Mutational analysis of a minibinder against a TfoX N-terminal domain-containing protein

The starting design was a helical minibinder of 81 residues, set against the strands and loops of a TfoX N-terminal domain-containing protein. All structures and changes in binding described here came from computation, not experiment.

Target sequence: MESSEQAVAAFHSVAEIFADQDVVLGKTFGAAALMLNKKAIGCLHGEKMAFKLGRDSARHAEALSLPGATLFDPSGMGRPFKDWVEIPLAEAADWLDFGRAAVQAQQSG

Starting binder sequence: GKLKKLKKKFKKKLKKVEEFELRNFLINAYESDEEEAIEKMSADQLIEKLWELYYDKAKGKPEVIAEYMKRSALFKSLANQ

The two are predicted to dock like this:
């Protein structure tokens, strides 16, 4: 599934905010990704941006409460990545805030 | 049989995927206590562990494994233009 120009632009806007925190663009899960310390912390999957928030974190639960948000499943077998939530473009106003949460989660270990 | 042929196809396709993508996928598919072991795996070991993951989820059924492969982001990154 390809991403629209609007989704790509919104994704890059988020990525630019974190460039000074060693977050770099990469590719993983077949998609454009945000990488920190060689690990994926976010990606653009179609018209949704997915974030690694940690399955037990308050931010994970908050992200899942957003309209259209779901656990992220790039596997194709109904086995989602439990730490990740994908958030649709309609909720892109929140992408930056959850990007901050993903960066903070990865930095805390 | 069908399963043996499918495993060969599975491995052939995943050998075209970058090692870091295979590793990131497995790290996120498993619990954090497996991450250290996955970090030490070779590309061939990562592919074998991915086969086990798909095989176990599909309960060994080749038609189910094939359907999962069609939907998987790992396999789509090889085919989609």
């Amino acid at each position: 599934m390809e991403s629209s120009e609007q989704a790509v632009a919104a994704f890059h806007s988020v990525a630019e905010i974190f460039a000074d925190q060693d977050v770099v663009l990469g590719k993983t899960f077949g998609a454009a990704a945000l990488m920190l310390n060689k690990k994926a912390i976010g990606c653009l999957h179609g018209e949704k941006m997915a974030f690694k928030l940690g399955r037990d974190s308050a931010r994970h639960a908050e992200a899942l409460s957003l309209p259209g948000a779901t656990l992220f499943d790039p596997s194709g077998m109904g086995r989602p990545f439990k730490d990740w939530v994908e958030i649709p473009l309609a909720e892109a106003a929140d992408w930056l805030d959850f990007g901050r949460a993903a960066v903070q989660a990865q930095q805390s270990g | 049989g069908k399963l043996k042929k499918l495993k060969k196809k599975f491995k052939k396709k995943l050998k075209k995927v970058e090692e870091f993508e295979l590793r990131n996928f497995l790290i996120n598919a498993y619990e954090s206590d497996e991450e250290e072991a996955i970090e030490k795996m070779s590309a061939d070991q990562l592919i074998e562990k991915l086969w086990e993951l798909y095989y176990d989820k599909a309960k060994g059924k080749p038609e189910v494994i094939a359907e999962y492969m069609k939907r998987s982001a790992l396999f789509k990154s090889l085919a989609n233009q």

Binder helix 2 supplied much of the interface. Its N24 hydrogen-bonded to the backbone of target A40, F25 lay among target F29, P74, S75 and F81, and N28 hydrogen-bonded to target K52 and W84. Helices 4 to 6 gathered around the target loop running from P74 to R79, while binder E31, E35 and E39 formed salt bridges with basic target residues. Each mutant was built on and compared with the best design so far, called the reference.

The mutation Y54F, in helix 4, left predicted affinity about the same. Removing the hydroxyl eliminated a hydrogen bond to the backbone of target S75, but the ring still rested on target M77, suggesting that the bond was dispensable. The starting design remained the reference.

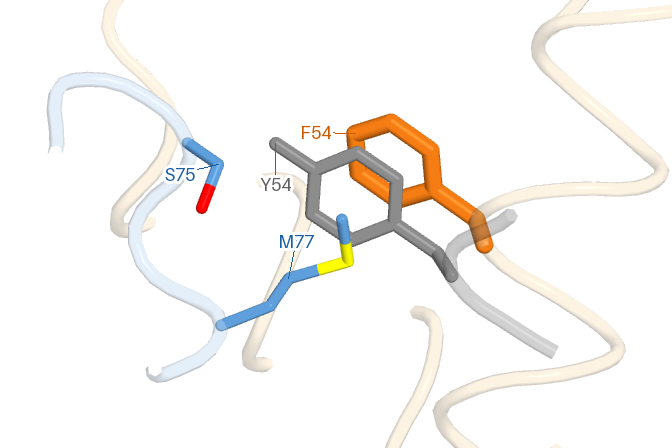
Y54F beside target S75 and M77, with the old side chain in gray, the new one in orange and target residues in blue. Dashes in these pictures mark polar contacts in a single prediction; the description keeps to bonds found in a majority of the models.

F25D+N28R was predicted to destabilize the complex severely, and the mutant could not be placed reliably on the target. Both original helix 2 residues had touched target aromatic rings, where charged groups would probably be costly to bury. Their separate effects could not be distinguished.

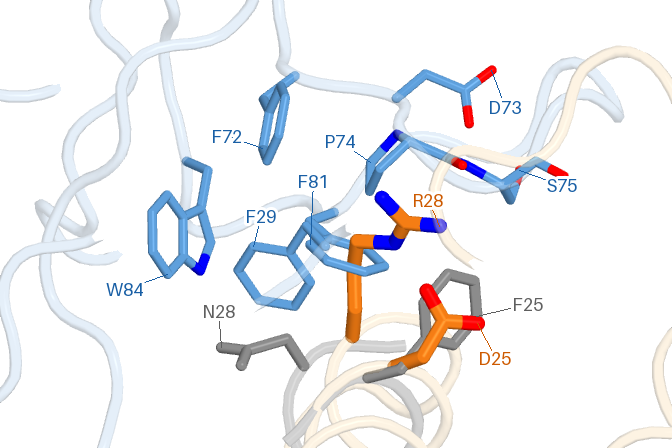
F25D+N28R overlaid on the reference pose, near target F29, P74, F81 and W84.

The mutant F20L+Y54F was predicted to bind more tightly. In helix 2, F20 had only grazed target K27, whereas leucine settled against target M35 and K38; F54 again lay on target M77. Because Y54F alone had been neutral, the gain probably came from leucine fitting the methionine and the nonpolar stem of the lysine. Both mutations entered the reference.

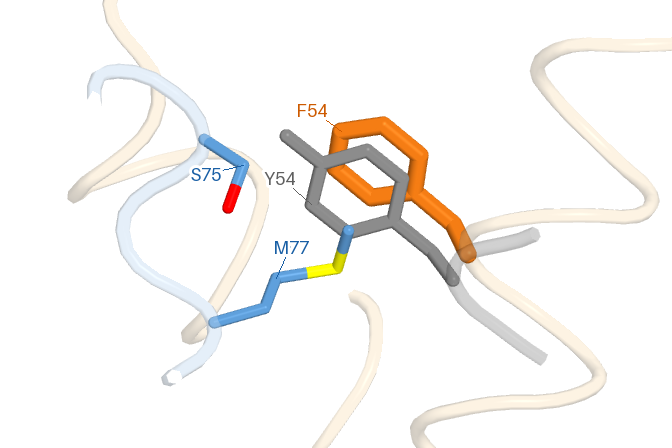
The Y54F mutation of F20L+Y54F, with target S75 and M77.

Predicted affinity was far lower for N28V, which gave no dependable binding geometry. The asparagine had lain against target F81 and W84 while hydrogen-bonding to target K52 and W84. Valine is similar in size but lacks a polar group, so the site appeared to need the amide's bonds as well as its bulk.

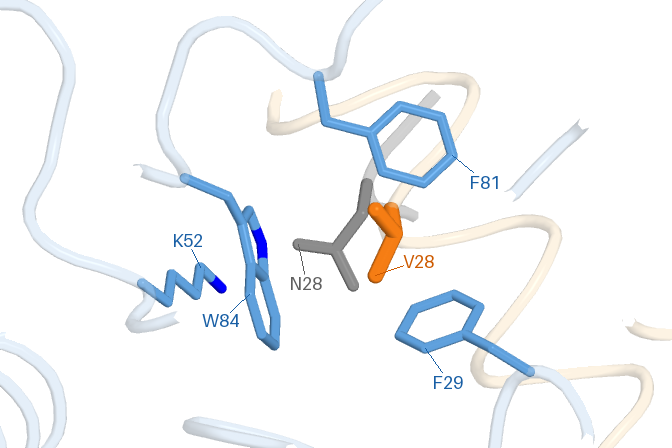
N28V among target F29, K52, F81 and W84.

F25T+I27W was expected to hurt binding. Threonine kept only a glancing contact with target F29 where phenylalanine had filled a largely nonpolar patch, and binder N28 lost its bond to target K52. W27 leaned on target K39 as isoleucine had. Loss of the F25 ring was the likelier cause, although neither mutation was tested alone.

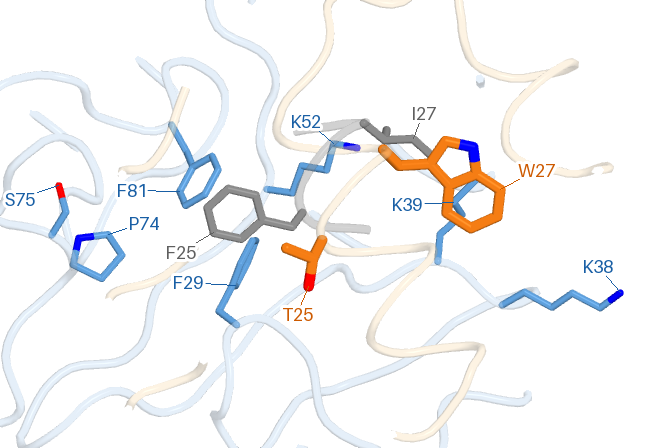
F25T+I27W with target F29, K39, K52 and F81.

With L20E, the binder was predicted to bind more weakly. Glutamate gave up the leucine's packing against target M35 and K38 and found no lasting partner, despite the nearby lysine. This site seemed to reward nonpolar contact more than an opposite charge.

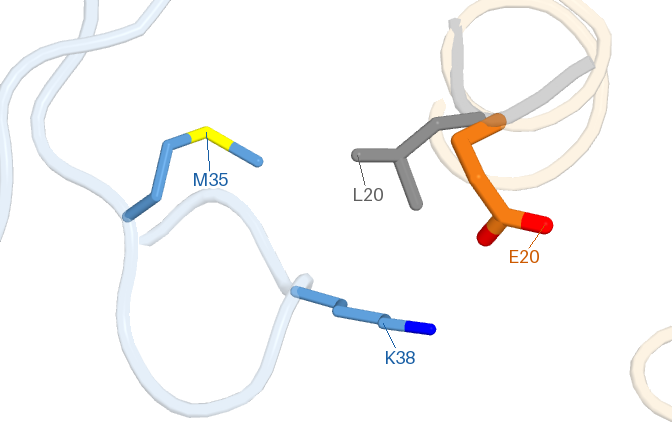
L20E beside target M35 and K38.

E21W, also in helix 2, was inferior by the score. Glutamate had lain along target strand residues K27 and T28, but tryptophan touched only T28. The larger side chain thus gained no partner, and may have left much of its ring exposed to water.

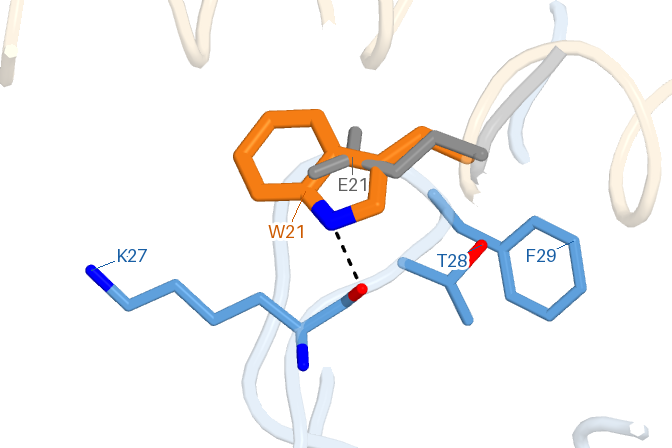
E21W near target K27, T28 and F29.

A29E was predicted to destabilize the complex. The alanine, in helix 2, had hydrogen-bonded through its backbone to target R79. Glutamate instead formed a salt bridge with that arginine and touched target F81, while binder E31 lost its salt bridge to target K82. The new ion pair apparently did not repay what it displaced.

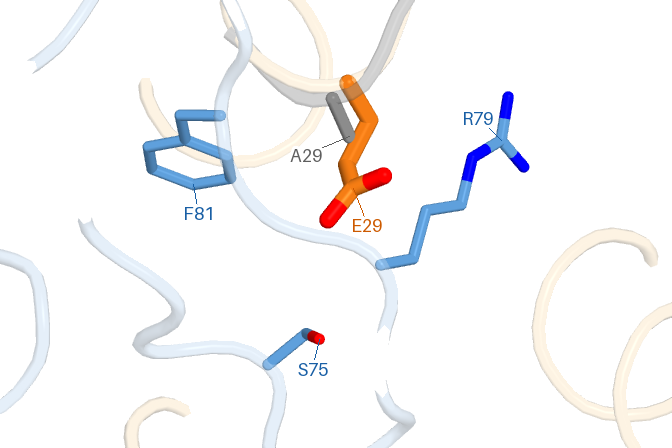
A29E with target S75, R79 and F81.

In helix 4, K57Y made no appreciable difference to predicted affinity. Tyrosine kept the lysine's contact with target M77 and also reached target R79, but binder A29 and L53 lost their hold on that arginine, and binder I27 parted from target K39. Gains and losses may have cancelled, and the reference kept K57.

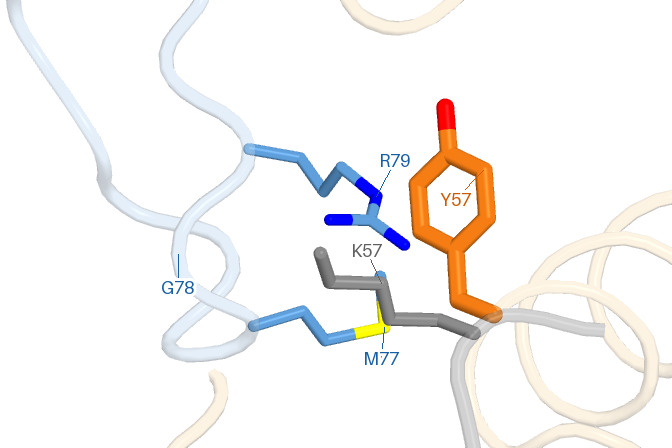
K57Y beside target M77, G78 and R79.

L20S lowered predicted affinity. The short, polar serine made no persistent contact with the target, leaving target M35 and K38 without the leucine's packing. This agreed with L20E and suggested that missing nonpolar contact was enough to incur a penalty, even without a charge.

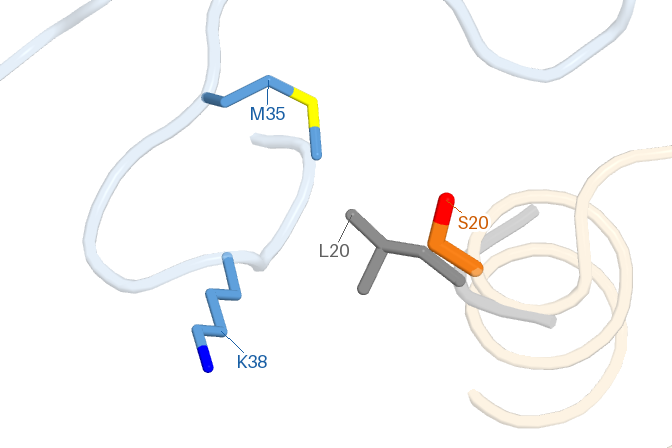
L20S beside target M35 and K38.

The mutant N24K+F54D was far inferior by the score and had no well-defined position on the target. In the reference, N24 hydrogen-bonded to the backbone of target K38 and A40, and F54 covered target M77. Lysine cannot both donate and accept hydrogen bonds as an amide does, and aspartate is a poor partner for methionine, so either mutation could have been responsible.

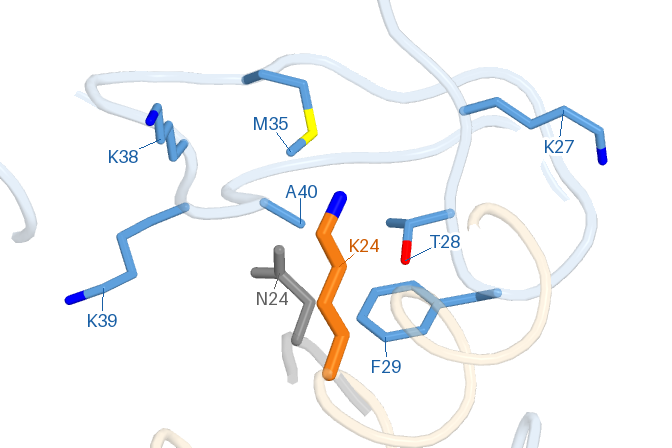
N24K overlaid on the reference pose, near target M35, K38, K39 and A40.

N24D was expected to hurt as well. Aspartate preserved the shape of the side chain and its bond to the backbone of target A40, but the bond to target K38 disappeared. A plausible reason was that a carboxylate cannot donate a hydrogen to a backbone carbonyl. New bonds from binder E21 to the backbone of target F29 and G30 did not compensate.

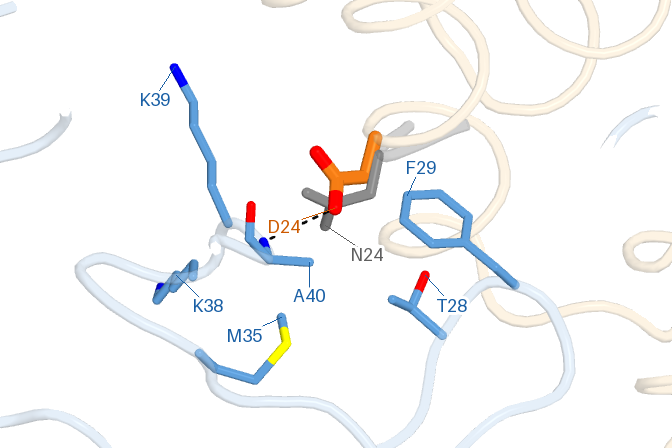
N24D with target F29, K38, K39 and A40.

L20D+A73N was predicted to bind more weakly. In helix 6, N73 retained the alanine's contacts with target F29 and P74 and added hydrogen bonds to target H45 and the F29 backbone. D20, however, left target M35 and scarcely reached target K38. The earlier polar replacements of L20 pointed to L20D as the cause, leaving the value of A73N unknown.

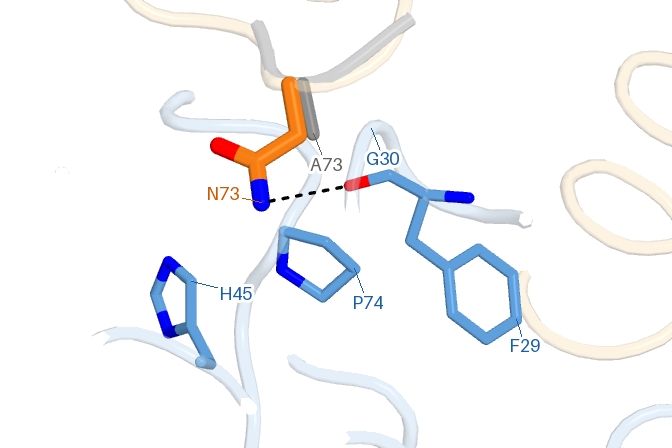
The A73N mutation of L20D+A73N, with target F29, G30, H45 and P74.

Y68R, in helix 5, was predicted to destabilize the complex greatly. Arginine still touched target M77, as tyrosine had, so the local contacts did not explain the size of the effect. Binder A29 and L53 lost contact with target R79, but that had also happened in the neutral K57Y mutant. Binder K57 now lay close to target R79, however, and repulsion among positive charges may have contributed.

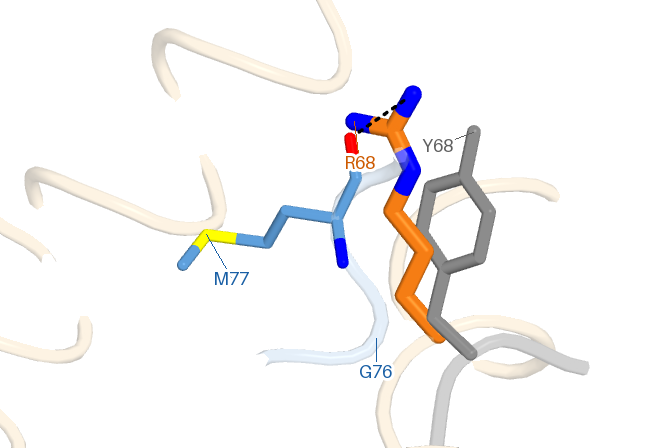
Y68R beside target G76 and M77.

For N24P+I27Y, predicted affinity fell sharply, and no trustworthy arrangement of the complex emerged. Proline removed the amide that had bonded to the backbone of target K38 and A40, and it may also have distorted helix 2. A contribution from tyrosine, replacing the isoleucine beside target K39, could not be excluded.

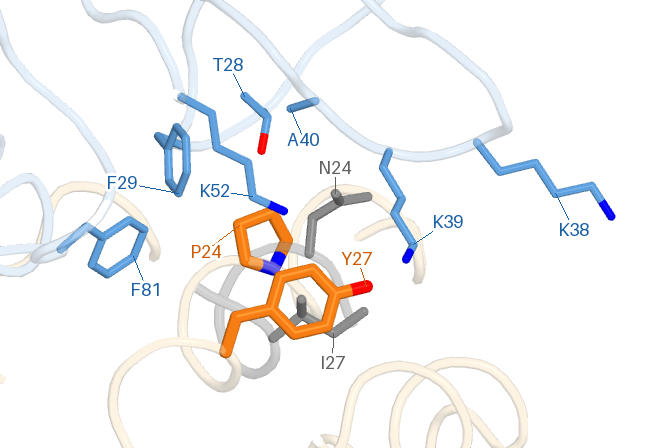
N24P+I27Y with target F29, K38, K39 and A40.

K57E was predicted to stabilize the complex. Glutamate maintained the lysine's packing against target M77 and added both packing and a salt bridge with target R79, while binder S72 regained a bond to the backbone of target S75. Since tyrosine had reached the same arginine without benefit, the complementary charge probably mattered most. K57E joined F20L and Y54F in the reference.

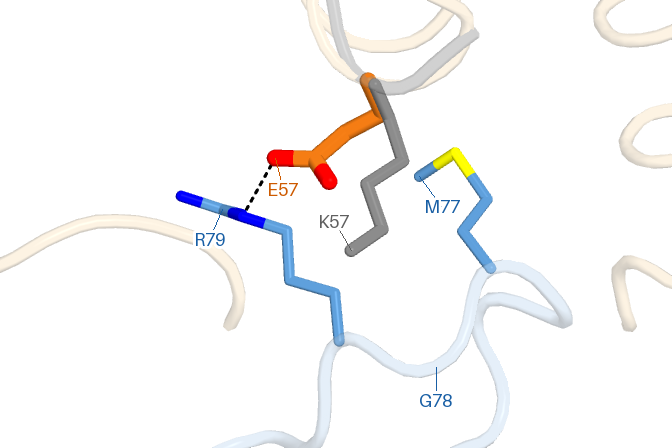
K57E beside target M77, G78 and R79.

N24L+E35Y was expected to hurt badly. Leucine touched target K39 but could not reproduce the asparagine's bonds to the target backbone. In helix 3, tyrosine forfeited the salt bridge from E35 to target K39 and found no stable contact. Binder L20 also came away from target M35 and K38, suggesting that the two mutations together loosened this side of the interface.

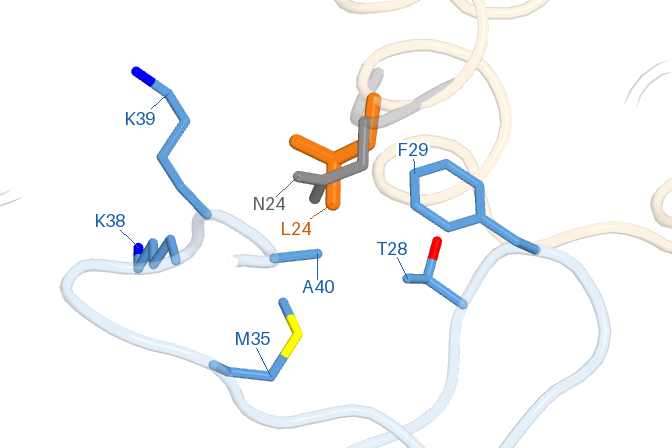
The N24L mutation of N24L+E35Y, with target M35, K38, K39 and A40.

Predicted affinity was higher with S72N, in the loop before helix 6. Like serine, asparagine hydrogen-bonded to the backbone of target S75, but it also packed against that residue. Binder F25 gained contact with target P74, while binder L53 drew away from target M77. A closer fit to the target loop plausibly explained the gain, and the mutation was kept.

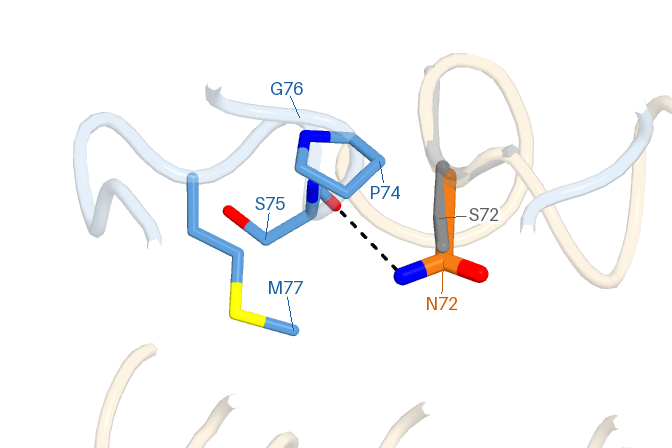
S72N with target P74, S75, G76 and M77.

The best design overall was therefore F20L+Y54F+K57E+S72N. It was far superior to the starting design by the score, and its interface was modelled with confidence.

Final binder sequence: GKLKKLKKKFKKKLKKVEELELRNFLINAYESDEEEAIEKMSADQLIEKLWELFYDEAKGKPEVIAEYMKRNALFKSLANQ

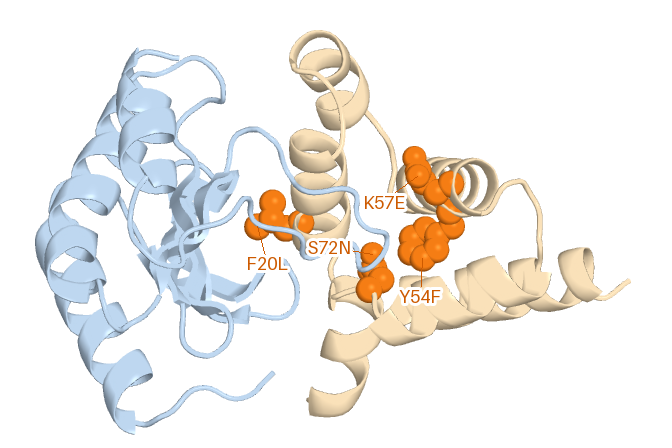
The whole final complex, with the target in pale blue, the binder in pale orange and side chains that differ from the start as orange spheres.

Against this target, the predictions favored a binder anchored through helix 2. Asparagine was preferred at position 24, bonding to the backbone of target K38 and A40, and at position 28, bonding to target K52 and W84. Leucine at position 20 suited target M35 and K38. Phenylalanine at position 25 appeared to suit the patch around target P74 and F81, although it was replaced only in double mutants.

Around target S75, M77 and R79, the predictions favored aromatic rings at binder positions 54 and 68 against the methionine, glutamate at 57 facing the arginine, and asparagine at 72 against the serine. Acidic binder residues at 31, 35 and 39 remained paired with target R55 or K39. The changes to avoid, by these predictions, were replacement of either anchoring asparagine, polar side chains at 20 and probably 25, tryptophan at 21, glutamate at 29 and arginine at 68. An added salt bridge was favored where it left the neighboring contacts intact.